User: An arginine stands amid a row of basic side chains on a helical face of my target, the lysozyme inhibitor LprI-like N-terminal domain-containing protein from uncultured Sulfurovum sp. How does this 82-residue minibinder meet it?

Target: MKKTITLCLALLLGTSIYALAEGGIECKEDGTQMEMNKCAYDDFLRADRELNHIYQALRRAKRENILYLRNLRKAQKAWLVYRDADLDAQFSCEGGDLRSCFGSMYGLSLNSAKAELTNQRIKILREQLEEANL

Starting binder: QEYDIADLGVPPSSKAFVALNAFLDYLNAKQNGKDAEPPIEDFDEEDYKLMYRAIKASGNKELLEELLKAMEKRGVPIPEDD

In silico complex, binder last:
């Protein structure tokens, strides 16, 4: 049993070190454009995970209010449509050559806009979750 | 016996995720002898298409069977496979 546990732990540590050595683009605020773009992507992913946490907590807190749950579902669907349409407008690019339209900052600008829209939705839903928990 | 959306591998900021949460609520209420909520009419054809593709990709045959029953009841055609 001890040998088996030690072997599993060593494999997990070795796998993690190997994966880090393979290297992906890391977020560096003072790095290359790609590294700065990664920072904005990581900010969006954090916002996306927080939105999911709030949305699920709100559904659970309101699970006995059937009308609220139906309306929340409709609102979330509409918000996703709105978010995507708003991003399409902000990043309109005739001919599809994003580098010509937006330069090397496109990834940073897109992900910052996604994070901002997501943070606005989080604020609205968090207030409702706080009220549900009173 | 209870269905969990985590088993389906669907991104949280997606229409599929929103639809599946609601459909799993419906199935879990039904299995616990409660009134079916949300009602099956709350799902539109796009919802069913998104749920079908996600559930089929997950390999969950029991959940797929339940979805197909709901789709038949609503008269929604089975999405074509590529």
């Amino acid at each position: 049993m001890k040998k088996t546990i030690t072997l599993c732990l060593a494999l997990l540590l070795g796998t993690s070190i190997y994966a880090l050595a393979e290297g992906g683009i890391e977020c560096k605020e003072d790095g290359t454009q790609m590294e700065m773009n990664k920072c904005a992507y990581d900010d969006f992913l954090r916002a996306d995970r927080e939105l999911n946490h709030i949305y699920q907590a709100l559904r659970r807190a309101k699970r006995e209010n059937i009308l609220y749950l139906r309306n929340l579902r409709k609102a979330q669907k509409a918000w996703l449509v709105y978010r995507d349409a708003d991003l399409d407008a902000q990043f309109s690019c005739e001919g599809g050559d994003l580098r010509s339209c937006f330069g090397s900052m496109y990834g940073l600008s897109l992900n910052s806009a996604k994070a901002e829209l997501t943070n606005q939705r989080i604020k609205i839903l968090r207030e409702q979750l706080e009220e549900a928990n009173l | 016996q209870e269905y969990d959306i985590a088993d389906l591998g669907v991104p949280p900021s997606s229409k599929a995720f929103v639809a599946l949460n609601a459909f799993l609520d419906y199935l879990n209420a039904k299995q616990n002898g409660k009134d079916a909520e949300p009602p099956i009419e709350d799902f539109d054809e796009e919802d069913y298409k998104l749920m079908y593709r996600a559930i089929k990709a997950s390999g969950n045959k029991e959940l797929l069977e339940e979805l197909l029953k709901a789709m038949e009841k609503r008269g929604v055609p089975i999405p074509e496979d590529d």

Reply: That is target Arg73, which meets binder Val18 and Asp42. Around it, binder carboxylates pair with target Arg59, Arg70 and Lys77. All structures here are predicted, and every statement about binding is inferred from them rather than measured.

User: With that as the parent sequence, what does Asp25Asn/Glu37Asp do?

Reply: Predicted affinity falls. Binder Asp25 originally forms a salt bridge with target Arg59, while Glu37 reaches target Ile66 and Arg70. The variant has no reliable pose. Removing one charge and shortening the other side chain may weaken both pairings, but their effects cannot be separated.

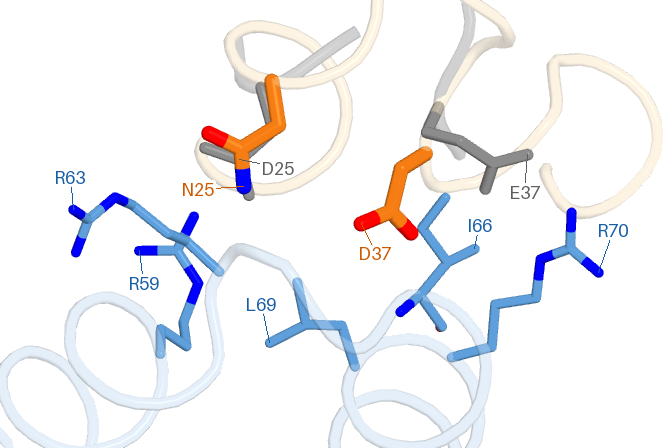
Asp25Asn/Glu37Asp is overlaid on the earlier pose near target Arg59, Ile66 and Arg70, with old side chains gray, new ones orange and target residues blue. These views use one predicted model apiece and draw its polar contacts as dashes; the discussion ignores those that don't recur across predictions.

User: What about Asp44Leu?

Reply: It scores below the parent sequence. This binder loop aspartate pairs with target Lys77, which leucine cannot do. That is a plausible cause, though the variant's placement is uncertain.

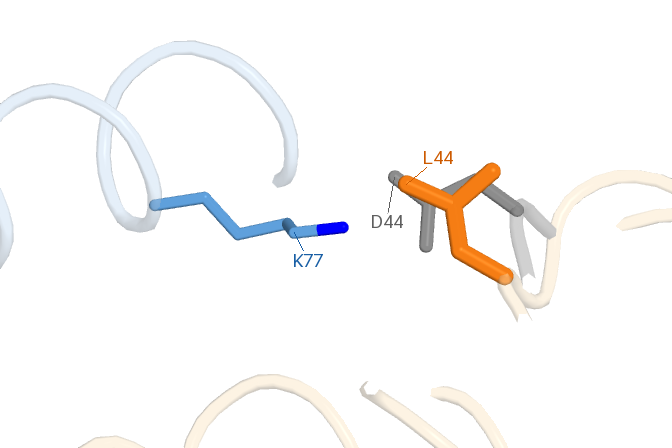
Asp44Leu is shown beside target Lys77.

User: And Val18Asp/Pro39Arg?

Reply: This is a poorer predicted binder, with no dependable pose. Binder Val18, in the first helix, rests against target Arg73 and Gln76, and loop residue Pro39 against target Arg70. Either burying an aspartate or bringing two arginines together could be costly.

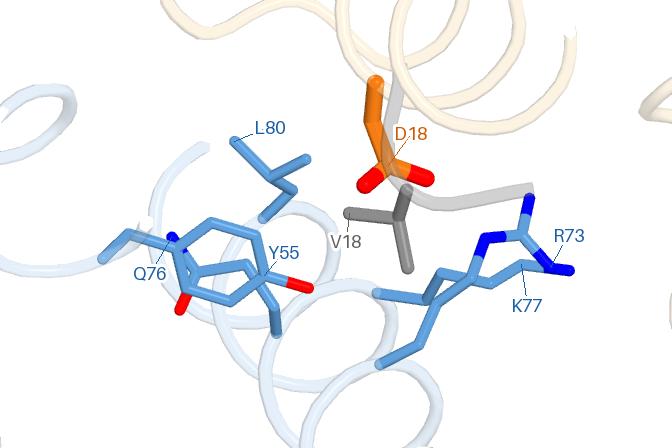
Val18Asp appears among target Tyr55, Arg73 and Gln76.

User: How does Phe17Ala/Asp42Gln fare?

Reply: It is expected to be a weaker binder. Binder Phe17 lies against target Asn52, and Asp42 bridges target Arg70 and Arg73. A ring and a charge disappear together, and the new contacts are unresolved, so neither takes the blame alone.

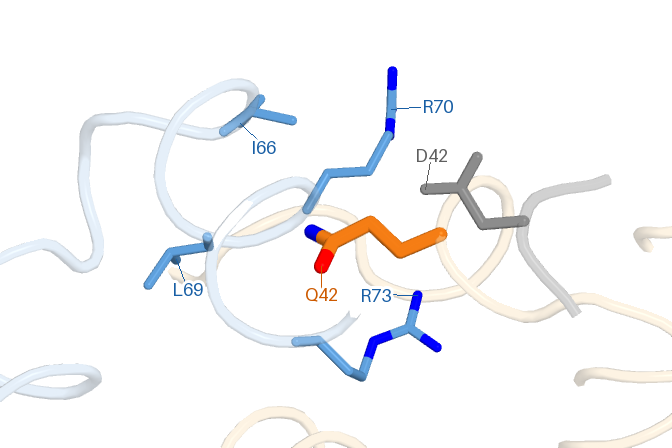
Asp42Gln is drawn with target Arg70 and Arg73.

User: What happens with Asp42Lys alone?

Reply: Predicted affinity drops. The pose is uncertain, but a positive side chain is probably unwelcome between the two target arginines that the aspartate pairs with.

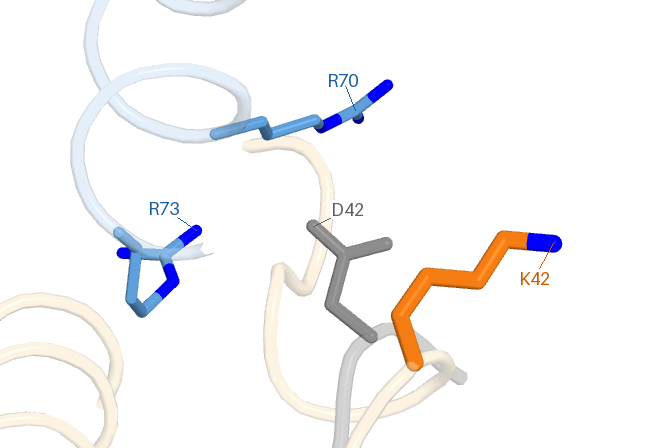
Asp42Lys is laid onto the earlier pose beside target Arg70 and Arg73.

User: And Asp42Phe?

Reply: It also scores below the parent sequence, without a settled pose. Phenylalanine can stack against arginine but cannot form salt bridges. Glutamine, lysine and phenylalanine all lack the negative charge, suggesting that it matters here.

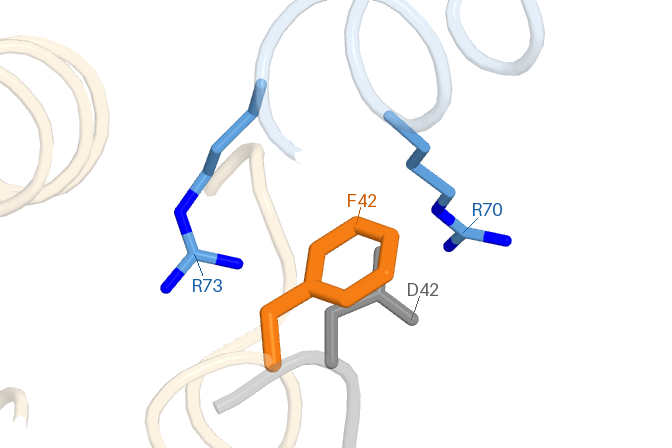
Asp42Phe is shown with target Arg70 and Arg73.

User: What does Lys15Arg/Asp44Tyr give?

Reply: A poorer predicted binder, which cannot be placed reliably. Binder Lys15 only grazes target Leu80 and Val81, whereas Asp44 pairs with target Lys77. Losing that pair would fit the Asp44Leu result, although the arginine may contribute.

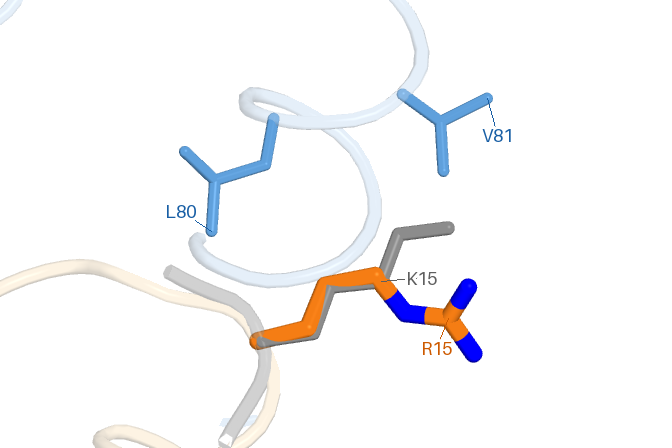
Lys15Arg is overlaid on the earlier pose near target Leu80 and Val81.

User: How about Ala22Ser?

Reply: Predicted affinity is essentially unchanged. Both small side chains in the binder's first helix just brush target Arg59 and Arg73, so the hydroxyl seems to add little. Binder Pro39 loses contact with target Arg70. The parent sequence keeps alanine.

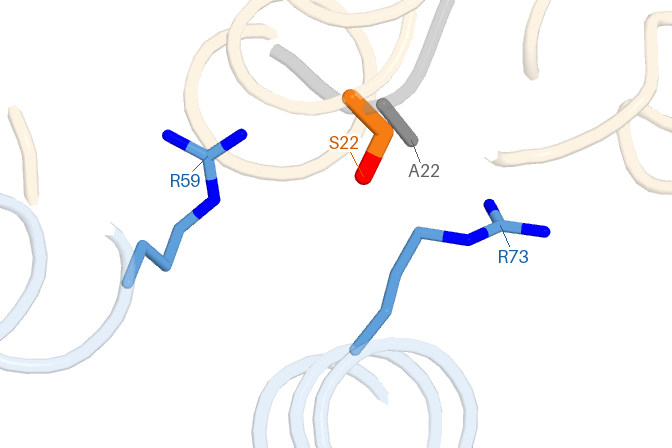
Ala22Ser appears with target Arg59 and Arg73.

User: And Lys15Asn?

Reply: It scores level with the parent sequence and is not kept. The pose shifts, and asparagine settles against target Leu80, which lysine only skims. That contact apparently brings no net benefit.

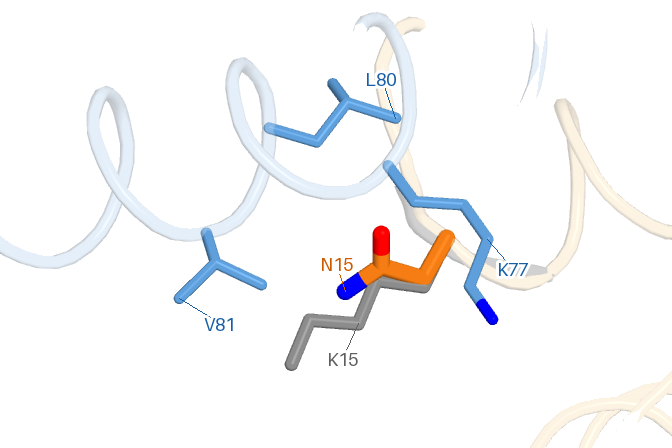
Lys15Asn is shown near target Leu80 and Val81, with the old binder laid onto the new pose.

User: What does Ser13Asp do?

Reply: Predicted affinity holds steady, so serine stays. In the binder loop, Ser13 hydrogen-bonds to target Asp48. Aspartate instead contacts target Phe44 and forms a salt bridge with Arg83, but sits near the like charge of Asp48. Binder Asn21 also loses a hydrogen bond to target Arg59. Gains and losses may cancel.

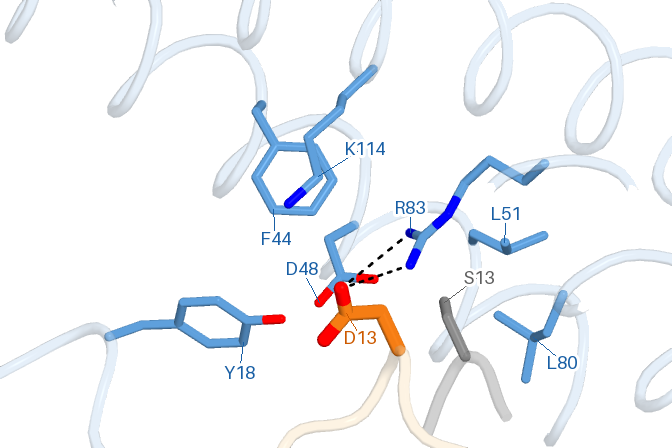
Ser13Asp is drawn among target Phe44, Asp48 and Arg83.

User: What about Lys15Tyr?

Reply: Predicted affinity rises sharply, and this becomes the parent sequence. Where lysine hardly reaches the target, tyrosine lies against target Leu80 and Val81, hydrogen-bonding to their backbone and to Asp84. Binder Pro39 and Asp42 lose their packing against target Arg70. The ring and hydroxyl probably suit this hydrophobic patch with a polar rim, covering it as the smaller asparagine cannot.

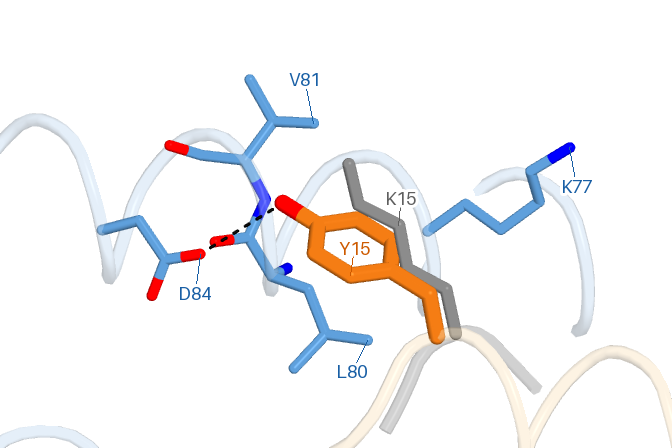
Lys15Tyr appears with target Leu80, Val81 and Asp84.

User: On that background, how does Pro11Tyr/Phe17Tyr fare?

Reply: It is expected to be a stronger binder, and both substitutions carry forward. Binder Pro11 scarcely meets target Asp48, whereas Tyr11 rests on target Arg49 and hydrogen-bonds to Asn52. Binder Tyr17 keeps phenylalanine's contacts with target Asn52 and Tyr55, adding packing and a hydrogen bond with Gln56.

The pose also shifts: binder Ser14 engages target Asp48, Asn52 and Leu80, while binder Pro12 and Ser13 give up contacts. Either tyrosine, or the rearrangement, could supply the gain.

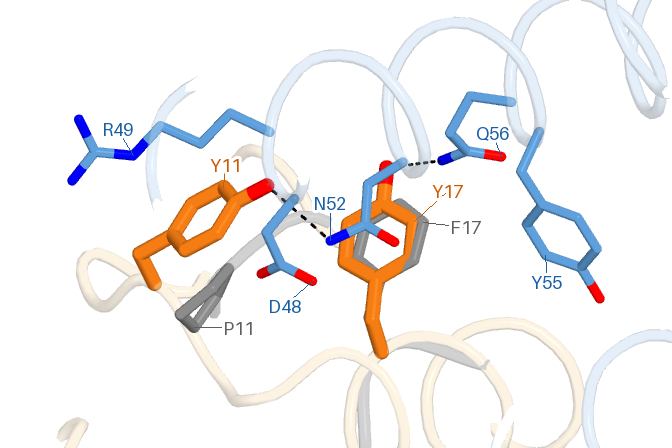
Pro11Tyr/Phe17Tyr is shown with target Arg49, Asn52, Tyr55 and Gln56, with the old binder laid onto the new pose.

User: And Ile40Leu?

Reply: It scores above the parent sequence and is adopted. Neither side chain at this binder loop position touches the target consistently, so the contacts do not explain the gain.

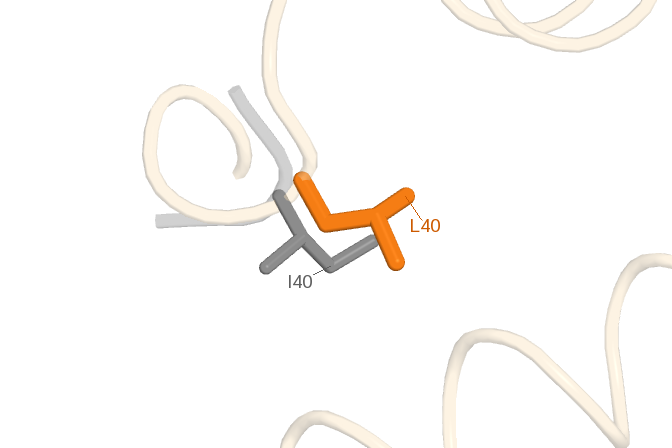
Ile40Leu is shown with no target residue close enough to draw.

User: What happens with Ala22His?

Reply: Predicted affinity falls steeply. Binder Ala22 now nestles against target Arg73. Histidine keeps that contact and adds a hydrogen bond, but the pose moves, and Arg73 loses its bond to the backbone of binder Asp42 and its salt bridge with binder Asp47. Since serine is tolerated in the starting design, bulk is the likely problem.

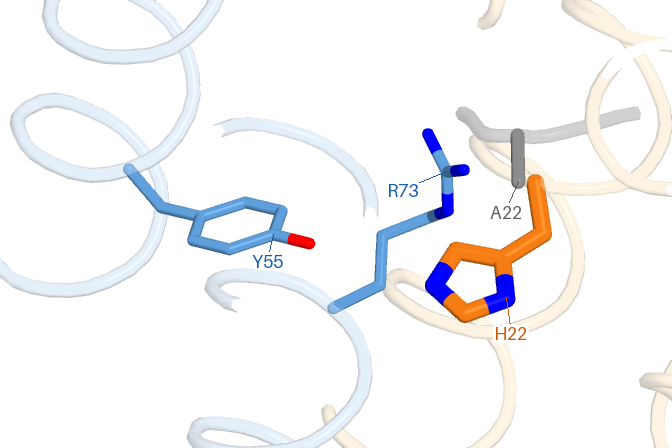
Ala22His is drawn with target Tyr55 and Arg73.

User: How about Tyr11Gly?

Reply: This is a poorer predicted binder. Glycine gives up tyrosine's contacts with target Arg49 and Asn52, and binder Ser14 disengages too, despite new contacts from binder Pro12 and Tyr15. The tyrosine seems to help both directly and by positioning the neighbouring backbone.

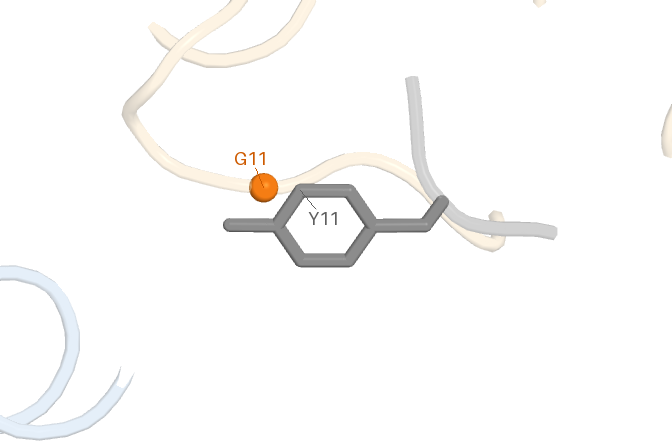
Tyr11Gly is shown with the old binder laid onto the new pose and no target residue near enough to draw.

User: What does Asp47Asn do?

Reply: It scores far below the parent sequence. Asp47, in the binder's second helix, now pairs with both target Arg73 and Lys77, while asparagine merely brushes Lys77. Binder Glu37 loses its contacts, and Asp42 trades its backbone bond to target Arg73 for a salt bridge. Asparagine is nearly the same size as aspartate, which points to charge as the cause.

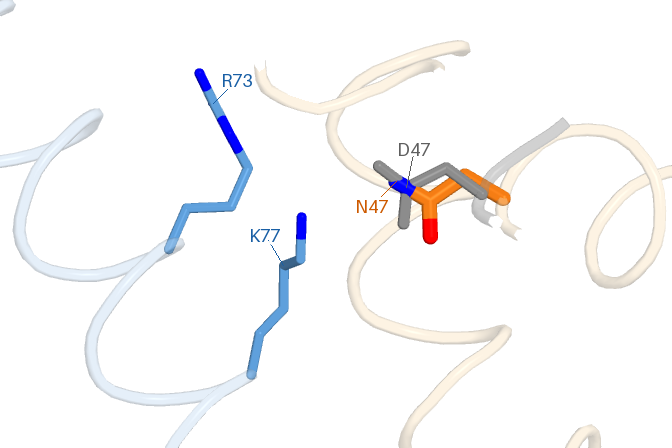
Asp47Asn appears beside target Arg73 and Lys77.

User: And Asp47Ala?

Reply: It is expected to be a much weaker binder. Both salt bridges vanish and the pose shifts. New backbone hydrogen bonds form elsewhere, but binder Tyr11 loses its bond to target Asn52, and Tyr15 its bonds to target Leu80 and Asp84. The aspartate may hold the wider interface in register.

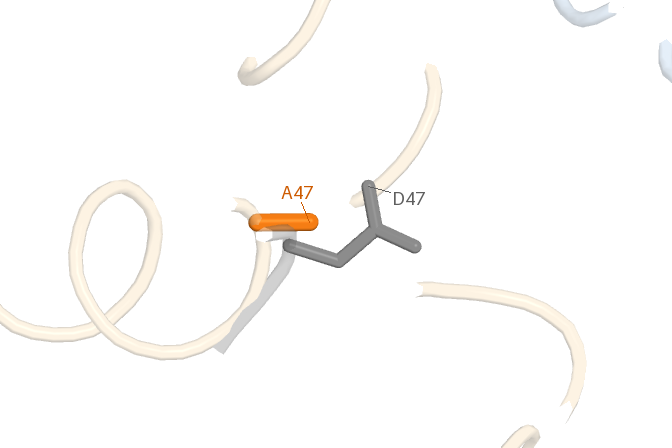
Asp47Ala is shown with the old binder overlaid on the new pose and no target residue within drawing distance.

User: What about Ser14Ala?

Reply: Predicted affinity stays about the same, and serine is retained. Alanine keeps the contact with target Leu80 but loses hydrogen bonds to target Asp48 and Asn52. Those bonds may be worth little, or a new one from binder Tyr11 to Asp48 may compensate.

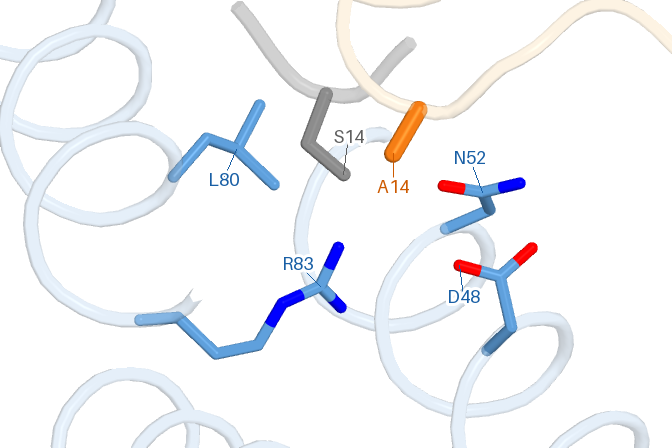
Ser14Ala is drawn among target Asp48, Asn52 and Leu80.

User: Which design is best overall?

Reply: The one carrying Pro11Tyr/Lys15Tyr/Phe17Tyr/Ile40Leu. It is a far better predicted binder than the start, with a confidently modelled interface.

Final binder: QEYDIADLGVYPSSYAYVALNAFLDYLNAKQNGKDAEPPLEDFDEEDYKLMYRAIKASGNKELLEELLKAMEKRGVPIPEDD

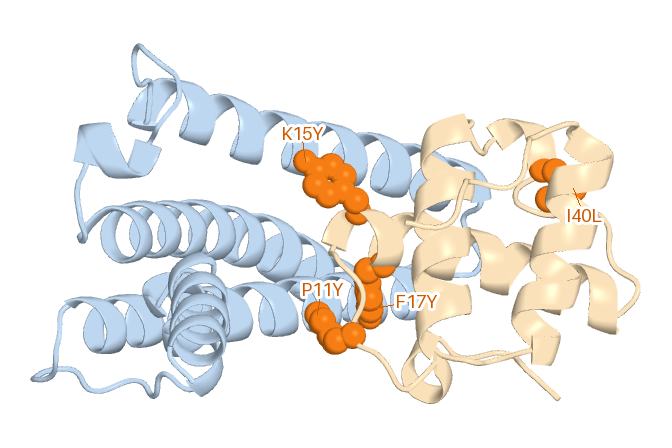
The final complex shows the target in pale blue and the binder in pale orange, with side chains that differ from the start as orange spheres.

User: So what does this target want from a binder?

Reply: The predictions favor carboxylates facing its basic residues. The clearest case is binder Asp47, between target Arg73 and Lys77, supported by Asp42 at target Arg70 and Asp44 at target Lys77. Binder Asp25 and Glu37 also form salt bridges, though they are only tested together.

They also favor rings that can hydrogen-bond: above all binder Tyr15 over target Leu80, Val81 and Asp84, then Tyr11 at target Arg49 and Asn52. Binder Tyr17 and Val18 cover target Tyr55, with their individual value unresolved, and Leu40 is preferred for reasons the contacts do not show. Alanine or serine is tolerated at binder positions 14 and 22.

They disfavor removing the binder's negative charge at 42, 44 or 47, stripping position 11 to glycine, and crowding target Arg73 with a bulky residue at 22, even one that adds a hydrogen bond.